# Computational notebook: fitting a helical minibinder to a proline-rich site on a cyclophilin-like protein

The target is a cyclophilin-like fold protein from Rhodococcus, and the sequence shown may be one domain of it. The binder is an 80-residue minibinder. Everything here is in silico: the structures are modelled, and each outcome is a prediction of binding computed from the modelled interface, not a measurement.

Target sequence: MRPMITGLVVHATAVTAGVTASARDFASLLPATITLHDLGGREKAGPLPRELTDGQDQSSYRAGQLGYWAPRSALASYYREDGFTIPDPGIVMIGEIETGLDAITDADASLIITAA

Starting binder sequence: SREERVETVRRKIANFAKKVENANASQMIAVYGALEYLYRKVQREDFLPGDKAEALRRIEALIAKAKAVLIANGLPEYLQ

Co-folded model of the target and the binder:
């Protein structure tokens, strides 16, 4: 028997956040498969295939938002609001999950994201 | 201006010192990555040599503290 027990694969669709350069740059990567792991019980995060064009950052987030964390060229998928203030440089909001958020919350997974 | 950018960096360093003091181990993962990022940005600035050296020294000290916390909490994989 050979099945490797692999992480969960989650299919999500996302809308990009407005017309910012970072959000457009993120959209140009889609569809993408990104391996995510839990950070602090508030987000799943993992590296993108490449750096994105930087953009307007913020220190707050809400459930369902997708962010770009420039220090690690990482995607962050937030699923819980716990009051942690994101340190400088902050997070660049690049989109929102339309479907699949519950599955992202439940376990570490490979995330397949498509544009809505 | 250059002087405004130096002062902005100094303010960021002070804020990071507070975060290094107060963050839990999980939060320190983000703090450590952010400090390394700030270090690289300061390296590329056109600051006067004394201002640059001062900023880099302070950031290095904070990086060392954050790194020690991650190691002590069994999180060395995040030091990459």
């Amino acid at each position: 028997m050979r099945p490797m027990i692999t992480g969960l694969v989650v299919h999500a669709t996302a809308v990009t956040a407005g017309v910012t350069a970072s959000a457009r740059d993120f959209a140009s990567l889609l569809p993408a498969t990104i391996t995510l792991h839990d950070l602090g019980g508030r987000e799943k995060a993992g590296p993108l295939p490449r750096e994105l064009t930087d953009g307007q950052d913020q220190s707050s987030y809400r459930a369902g938002q997708l962010g770009y964390w420039a220090p690690r060229s990482a995607l962050a998928s937030y699923y819980r609001e716990d009051g942690f203030t994101i340190p400088d440089p902050g997070i660049v909001m690049i989109g929102e999950i339309e479907t699949g958020l519950d599955a992202i919350t439940d376990a570490d997974a490979s995330l397949i994201i498509t544009a809505a | 201006s250059r002087e405004e950018r130096v002062e902005t960096v100094r303010r960021k360093i002070a804020n990071f010192a507070k975060k290094v003091e107060n963050a839990n181990a999980s939060q320190m993962i983000a703090v450590y990555g952010a400090l390394e990022y700030l270090y690289r940005k300061v390296q590329r600035e056109d600051f006067l040599p004394g201002d640059k050296a001062e900023a880099l020294r302070r950031i290095e000290a904070l990086i060392a503290k954050a790194k020690a916390v991650l190691i002590a909490n069994g999180l060395p994989e995040y030091l990459q």

The site poses a mixed chemical problem. Target Leu39, Trp69, Ala70, Pro71, Phe84, Pro87 and Pro89 offer nonpolar surface, much of it on loops. Among them sit charged groups, notably target Arg72 and Asp88. A good binder must cover the greasy parts and still answer the charges.

In the starting model, binder helix 1 uses Lys12, Phe16 and Lys19 near target Pro87 and Asp88. Helix 2 runs Gln27, Ile29, Ala30, Ala34, Glu36 and Tyr37 across the rest, and Tyr78 adds a contact from a loop near the C-terminus. Each trial below changes the parent, meaning the best design so far.

## Trial 1: p.Lys12Gln

Binder Lys12, on helix 1, lies against target Asp88 and forms a salt bridge with it. The mutation keeps a polar side chain but removes the positive charge.

Computationally, the binder carrying p.Lys12Gln is predicted to bind unfavorably compared with the parent, which stays in place. The model finds no reliable placement for Gln12. A likely reason is the lost charge attraction to Asp88.

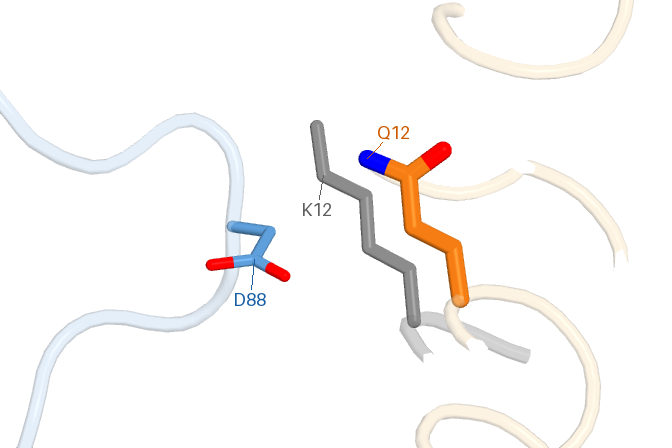
Close-up of p.Lys12Gln, with the old side chain in gray, the new one in orange and target Asp88 in blue. Here and below, any dashes link polar atoms that lie close in one sampled model; the text counts only contacts that most of the models share.

## Trial 2: p.Gly33Ser with p.Tyr37Leu

Both mutations are on helix 2. Binder Gly33 only grazes target Pro71 and Arg72, while Tyr37 lies against target Ala70, Pro71 and Pro89.

Following p.Gly33Ser and p.Tyr37Leu, the complex with the target is predicted to be much less stable, and the parent is kept. Neither new residue gets a dependable position. Leu37 is nonpolar but has no aromatic ring, which may matter beside the prolines; the pair leaves the two effects unseparated.

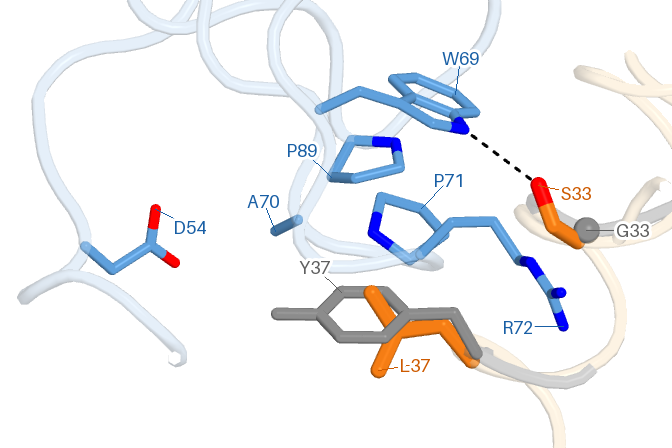
Close-up of p.Tyr37Leu and p.Gly33Ser, with target Asp54, Trp69, Ala70, Pro71, Arg72 and Pro89.

## Trial 3: p.Ala30Pro

Binder Ala30, on helix 2, touches target Phe84 and Pro87 with a small methyl group. Proline offers more nonpolar surface, though it often strains a helix.

p.Ala30Pro on the binder: predicted binding up vs. the parent. The mutation is carried forward. Pro30 keeps Phe84 and Pro87 and also reaches target Trp69, so the added nonpolar contact probably outweighs any strain.

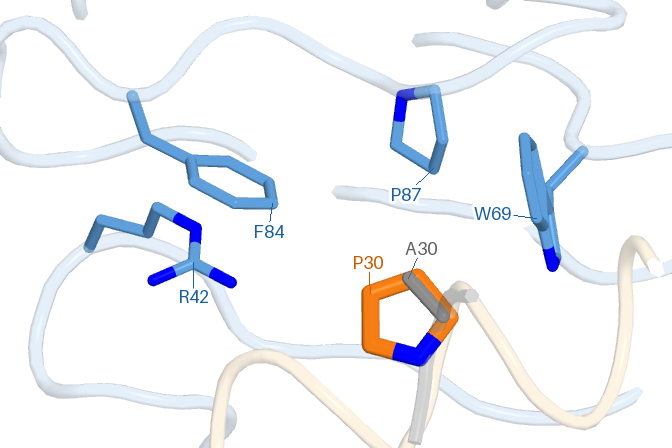
Close-up of p.Ala30Pro, with target Arg42, Trp69, Phe84 and Pro87.

## Trial 4: p.Phe16Trp

Binder Phe16, on helix 1, sits against target Asp88 in the parent. Tryptophan is also aromatic, but larger.

The complex formed by the target and the binder bearing p.Phe16Trp is, by prediction, likely much looser than with the parent, so Phe16 stays. The model cannot place Trp16 reliably. Since aromatic character is retained, the extra bulk is the likelier problem.

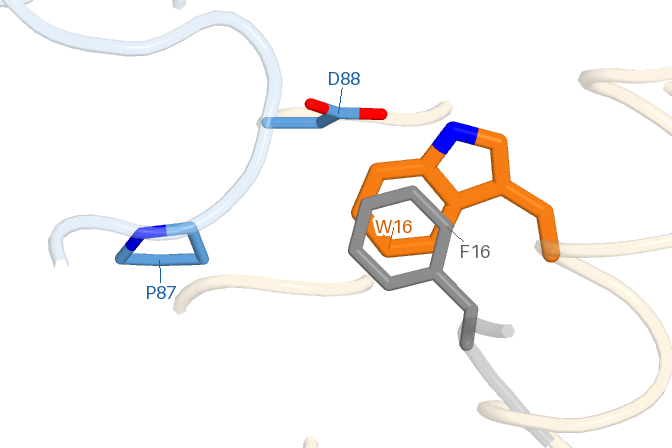
Close-up of p.Phe16Trp, with target Pro87 and Asp88.

## Trial 5: p.Glu36Asp with p.Tyr37Asn

These neighbors are on helix 2. Binder Glu36 forms a salt bridge with target Arg72, and Tyr37 covers target Ala70, Pro71 and Pro89. Asp36 keeps the charge on a shorter side chain; Asn37 is small and polar.

Comment attached to p.Glu36Asp with p.Tyr37Asn: the pair seems to hurt predicted binding, and the parent is retained. The binder takes up a different pose, in which neither new residue holds a steady target contact. Losing the tyrosine ring from a nonpolar patch may contribute, but the trial cannot divide the blame.

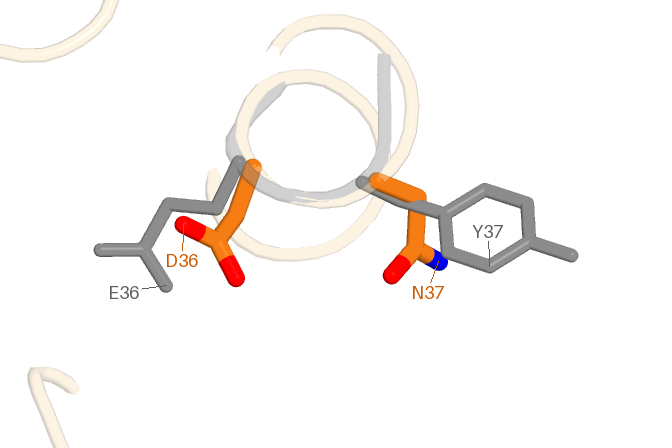
Close-up of p.Tyr37Asn and p.Glu36Asp, the old binder laid onto the new pose, with no target residue close enough to be drawn.

## Trial 6: p.Lys12His with p.Glu36Asp

Both binder residues make salt bridges in the parent: Lys12 with target Asp88, and Glu36 with target Arg72.

p.Lys12His with p.Glu36Asp is unfavorable for binding in the prediction, and neither mutation is kept. His12 still touches Asp88 and gains a hydrogen bond to it, while Asp36 preserves the bridge to Arg72. Elsewhere, binder Ala34 gains target Pro87 and Pro30 loses target Trp69. Histidine is often uncharged near neutral pH, so a weaker attraction to Asp88 is one possible cause.

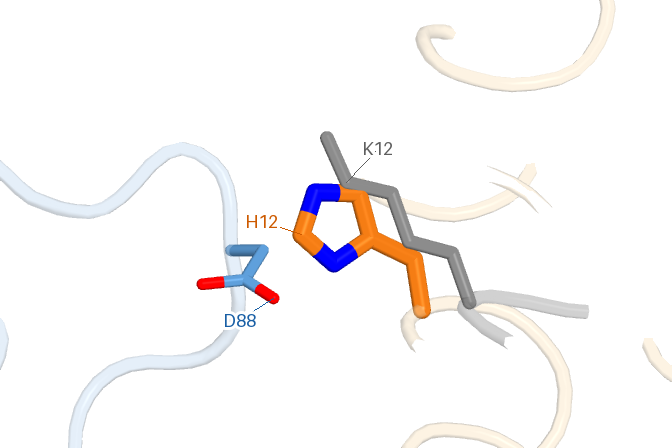
Close-up of p.Lys12His, with target Asp88.

## Trial 7: p.Tyr37Lys

Binder Tyr37 is changed alone this time. It rests on target Ala70, Pro71 and Pro89, and lysine replaces its ring with a flexible, charged chain.

Computationally, the binder carrying p.Tyr37Lys is predicted to bind far less favorably than the parent, which remains unchanged. Lys37 has no trustworthy placement. With no second mutation involved, the predicted loss belongs to this position. The missing aromatic surface is a plausible reason, and it also fits the Leu and Asn trials.

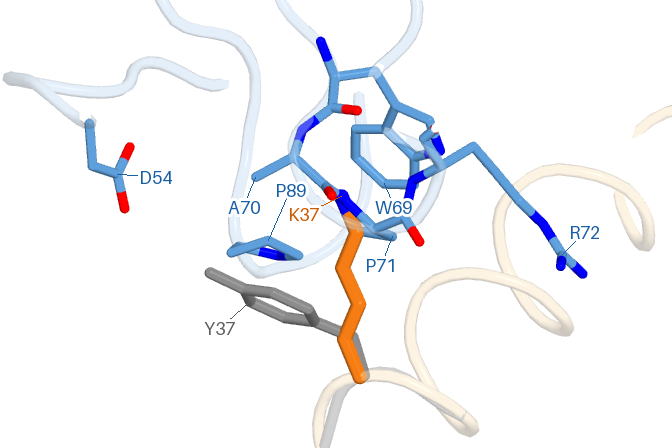
Close-up of p.Tyr37Lys, the variant laid onto the earlier design's pose, with target Asp54, Trp69, Ala70, Pro71, Arg72 and Pro89.

## Trial 8: p.Lys19Arg

Binder Lys19, on helix 1, lies along target Pro87. Arginine keeps the positive charge and brings a group able to form several hydrogen bonds.

Following p.Lys19Arg, the complex with the target is predicted to be far more stable, and Arg19 joins the parent. It keeps the contact with Pro87 and adds hydrogen bonds to target Thr85, at both its backbone and its side chain. Those bonds are the likely source of the gain.

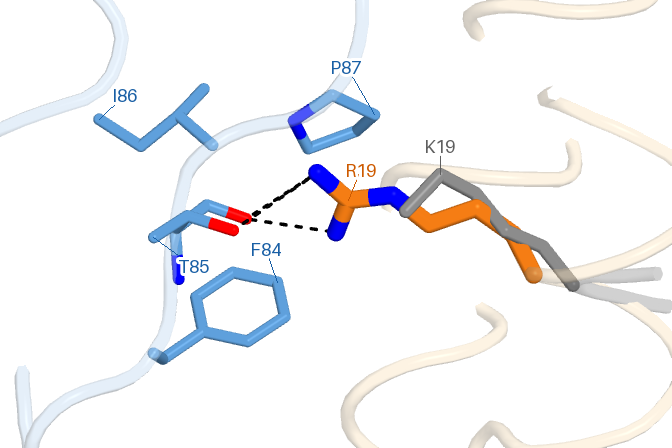
Close-up of p.Lys19Arg, with target Phe84, Thr85, Ile86 and Pro87.

## Trial 9: p.Lys12Met with p.Pro30Leu

Binder Lys12 still touches and salt-bridges target Asp88; Pro30 now contacts target Phe84 and Pro87. Both replacements are nonpolar.

p.Lys12Met with p.Pro30Leu on the binder: predicted binding flat vs. the parent, which is kept. Met12 touches Asp88 without the salt bridge. Leu30 reaches target Leu39, Trp69 and Pro87 but gives up Phe84, and binder Tyr78 loses its contact with Leu39. Gains at one position may offset losses at the other; the pair cannot show whether they do.

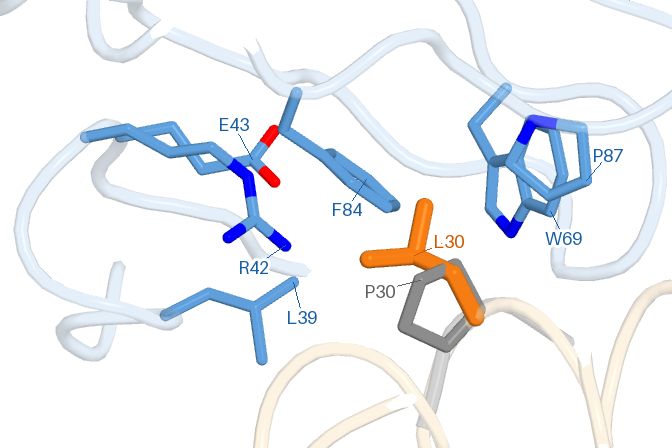
Close-up of p.Pro30Leu, with target Leu39, Arg42, Glu43, Trp69, Phe84 and Pro87.

## Trial 10: p.Phe16His with p.Ala34Leu

On helix 1, binder Phe16 touches target Asp88. On helix 2, binder Ala34 touches target Trp69. The first mutation gives a smaller, more polar ring; the second adds bulk.

The complex formed by the target and the binder bearing p.Phe16His and p.Ala34Leu is likely much looser than with the parent, according to the prediction. The parent stands. Neither residue is placed reliably. Crowding by Leu34 is one possibility, though this trial cannot isolate it.

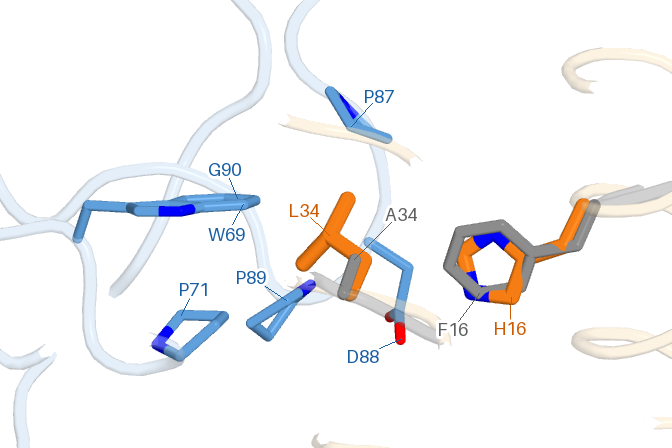
Close-up of p.Ala34Leu and p.Phe16His, the variant laid onto the earlier design's pose, with target Trp69, Pro71, Pro87, Asp88, Pro89 and Gly90.

## Trial 11: p.Gln27Met with p.Ala34Asn

Both mutations are on helix 2. Binder Gln27 lies against target Phe84, and Ala34 against target Trp69.

Comment attached to p.Gln27Met with p.Ala34Asn: the pair seems to hurt predicted binding badly, and the parent stays. Yet Met27 keeps Phe84, and Asn34 gains hydrogen bonds to Trp69 and to the backbone of target Pro87 and Asp88, along with contacts to Asp88 and Pro89. Binder Phe16 loses Asp88. These contacts do not explain so large a drop.

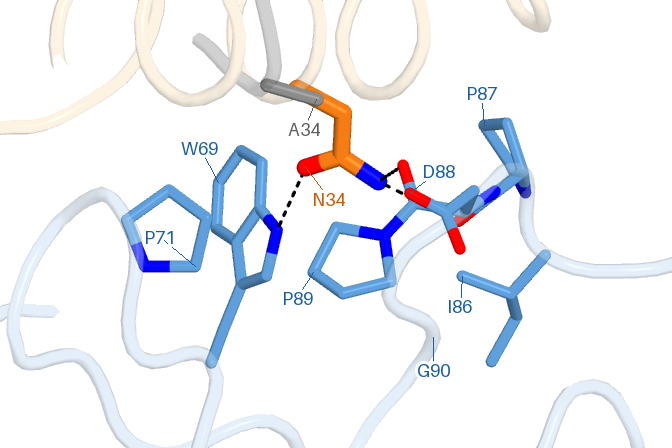
Close-up of p.Ala34Asn, with target Trp69, Pro71, Ile86, Pro87, Asp88, Pro89 and Gly90.

## Trial 12: p.Pro30Val with p.Ala34Trp

Binder Pro30 touches target Phe84 and Pro87, one helical turn from Ala34, which touches target Trp69. Valine is a modest nonpolar swap; tryptophan is a very large one.

p.Pro30Val with p.Ala34Trp is strongly unfavorable for binding in the prediction, so neither is adopted. The model gives no dependable position to either residue. The bulk of Trp34 is a reasonable suspect, but Val30 is not cleared by this trial.

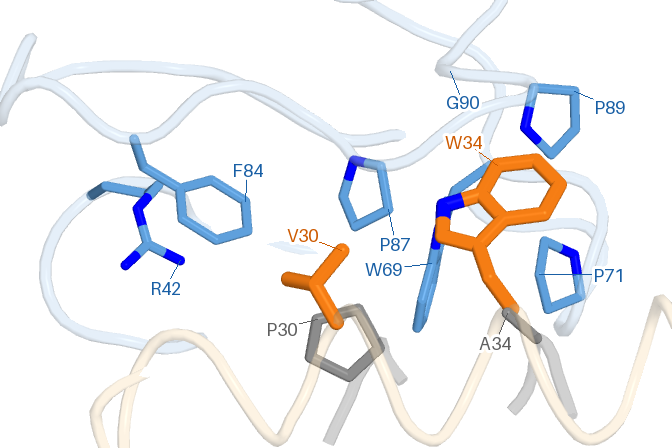
Close-up of p.Ala34Trp and p.Pro30Val, with target Arg42, Trp69, Pro71, Phe84, Pro87, Pro89 and Gly90.

## Trial 13: p.Glu7Ala with p.Ala34Gly

Binder Glu7, on helix 1, has no steady target contact. Ala34 touches target Trp69, and glycine removes its side chain altogether.

Computationally, the binder carrying p.Glu7Ala and p.Ala34Gly is predicted to bind favorably compared with the parent, and both mutations are carried forward. Ala7 still makes no steady contact, while Gly34 lies only marginally near target Trp69, Pro71, Asp88 and Pro89. Extra room at position 34 may help, but no new contact demonstrates it.

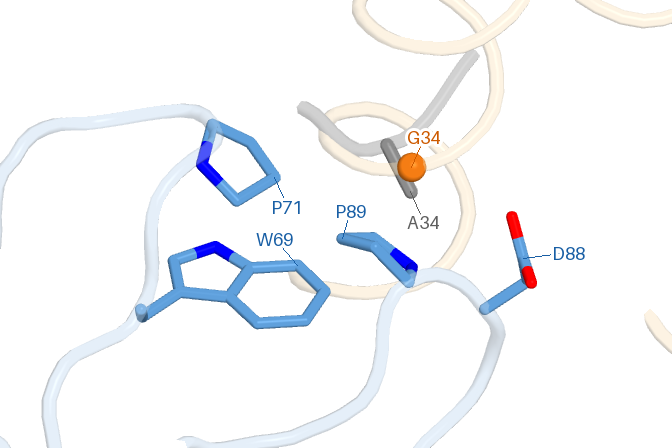
Close-up of p.Ala34Gly, with target Trp69, Pro71, Asp88 and Pro89.

## Trial 14: p.Phe16His with p.Tyr32Glu

Binder Phe16 touches target Asp88, and Tyr32, on helix 2, only brushes target Arg72. Glutamate brings a negative charge toward that arginine.

Following p.Phe16His and p.Tyr32Glu, the complex with the target is predicted to be about equally stable, and the parent is kept. His16 still touches Asp88 and hydrogen-bonds to its backbone; Glu32 forms a salt bridge with Arg72. These polar gains may be offset by the loss of phenylalanine's nonpolar surface.

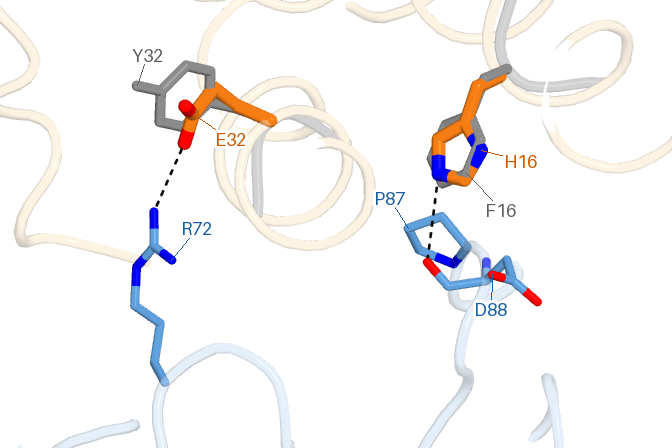
Close-up of p.Phe16His and p.Tyr32Glu, with target Arg72, Pro87 and Asp88.

## Trial 15: p.Arg19Lys

Binder Arg19 touches target Pro87 and hydrogen-bonds to the backbone and side chain of target Thr85. The mutation restores the original lysine in the newer parent.

p.Arg19Lys on the binder: predicted binding down vs. the parent, so Arg19 stays. Lys19 keeps Pro87 but loses both kinds of hydrogen bond to Thr85. That loss is the likely reason, mirroring the earlier exchange in the other direction.

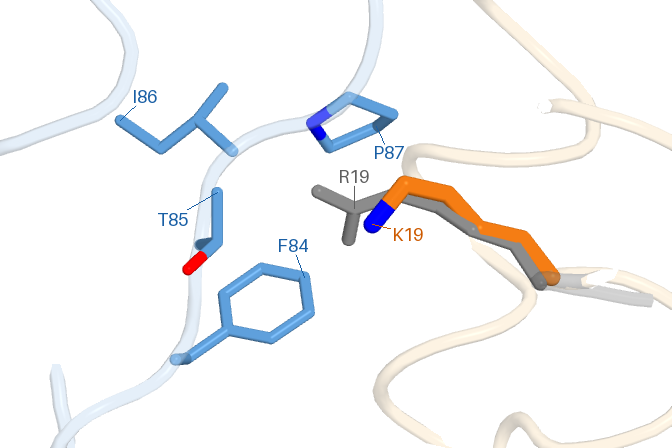
Close-up of p.Arg19Lys, with target Phe84, Thr85, Ile86 and Pro87.

## Trial 16: p.Pro30Val with p.Gly33Asp

Binder Pro30 touches target Trp69, Phe84 and Pro87 in this parent. Gly33 only skims target Trp69 and Pro71, and aspartate gives it a negatively charged side chain.

The complex formed by the target and the binder bearing p.Pro30Val and p.Gly33Asp is likely tighter than with the parent, by prediction, and both mutations are carried forward. Val30 keeps all three contacts. Asp33 hydrogen-bonds to Trp69 and salt-bridges target Arg72. Binder Phe16 gains Pro87, while Tyr78 loses target Leu39. Asp33's charge pairing is a likely contributor, though the mutations are not tested separately.

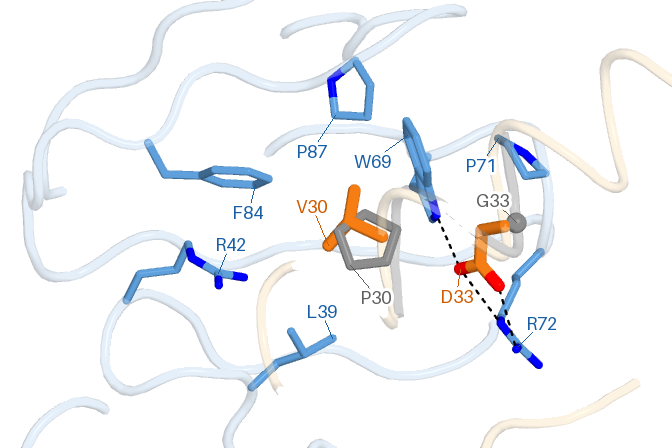
Close-up of p.Pro30Val and p.Gly33Asp, with target Leu39, Arg42, Trp69, Pro71, Arg72, Phe84 and Pro87.

## The resulting design

The best design is the one from Trial 16. It carries p.Glu7Ala, p.Lys19Arg, p.Ala30Val, p.Gly33Asp and p.Ala34Gly relative to the start, and its predicted binding is far better.

Final binder sequence: SREERVATVRRKIANFAKRVENANASQMIVVYDGLEYLYRKVQREDFLPGDKAEALRRIEALIAKAKAVLIANGLPEYLQ

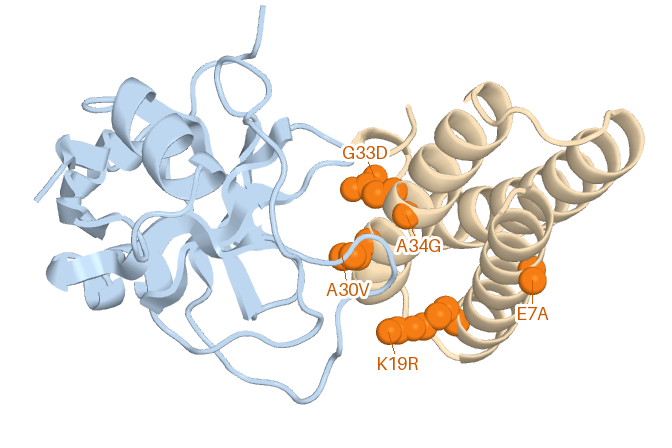
The whole final complex, with the target in pale blue, the binder in pale orange and the side chains that differ from the start as orange spheres.

## What this target wants from a binder

The predictions favor an arginine at binder position 19, where it can hydrogen-bond to target Thr85 while lying against Pro87. This is the clearest lesson, because the exchange with lysine is tested alone in both directions.

They also favor tyrosine at position 37, against target Ala70, Pro71 and Pro89. Lysine alone is much worse there, and leucine and asparagine fare badly in pairs.

Position 30 suits a compact nonpolar side chain facing target Trp69, Phe84 and Pro87. Proline improves on alanine by itself; valine succeeds only alongside Asp33, and leucine merely holds level alongside Met12.

Near target Asp88, lysine at position 12 is the safer choice, although methionine is tolerated in one pair. Position 16 accepts phenylalanine, and histidine in one pairing, but tryptophan looks too large.

An acidic residue at position 33 can answer target Arg72, with its separate contribution still unproven. Position 34 is best kept very small: glycine appears in a successful pair, while leucine, asparagine and tryptophan all appear in pairs that fail heavily. Asparagine's case is also a warning that more contacts do not guarantee better predicted binding.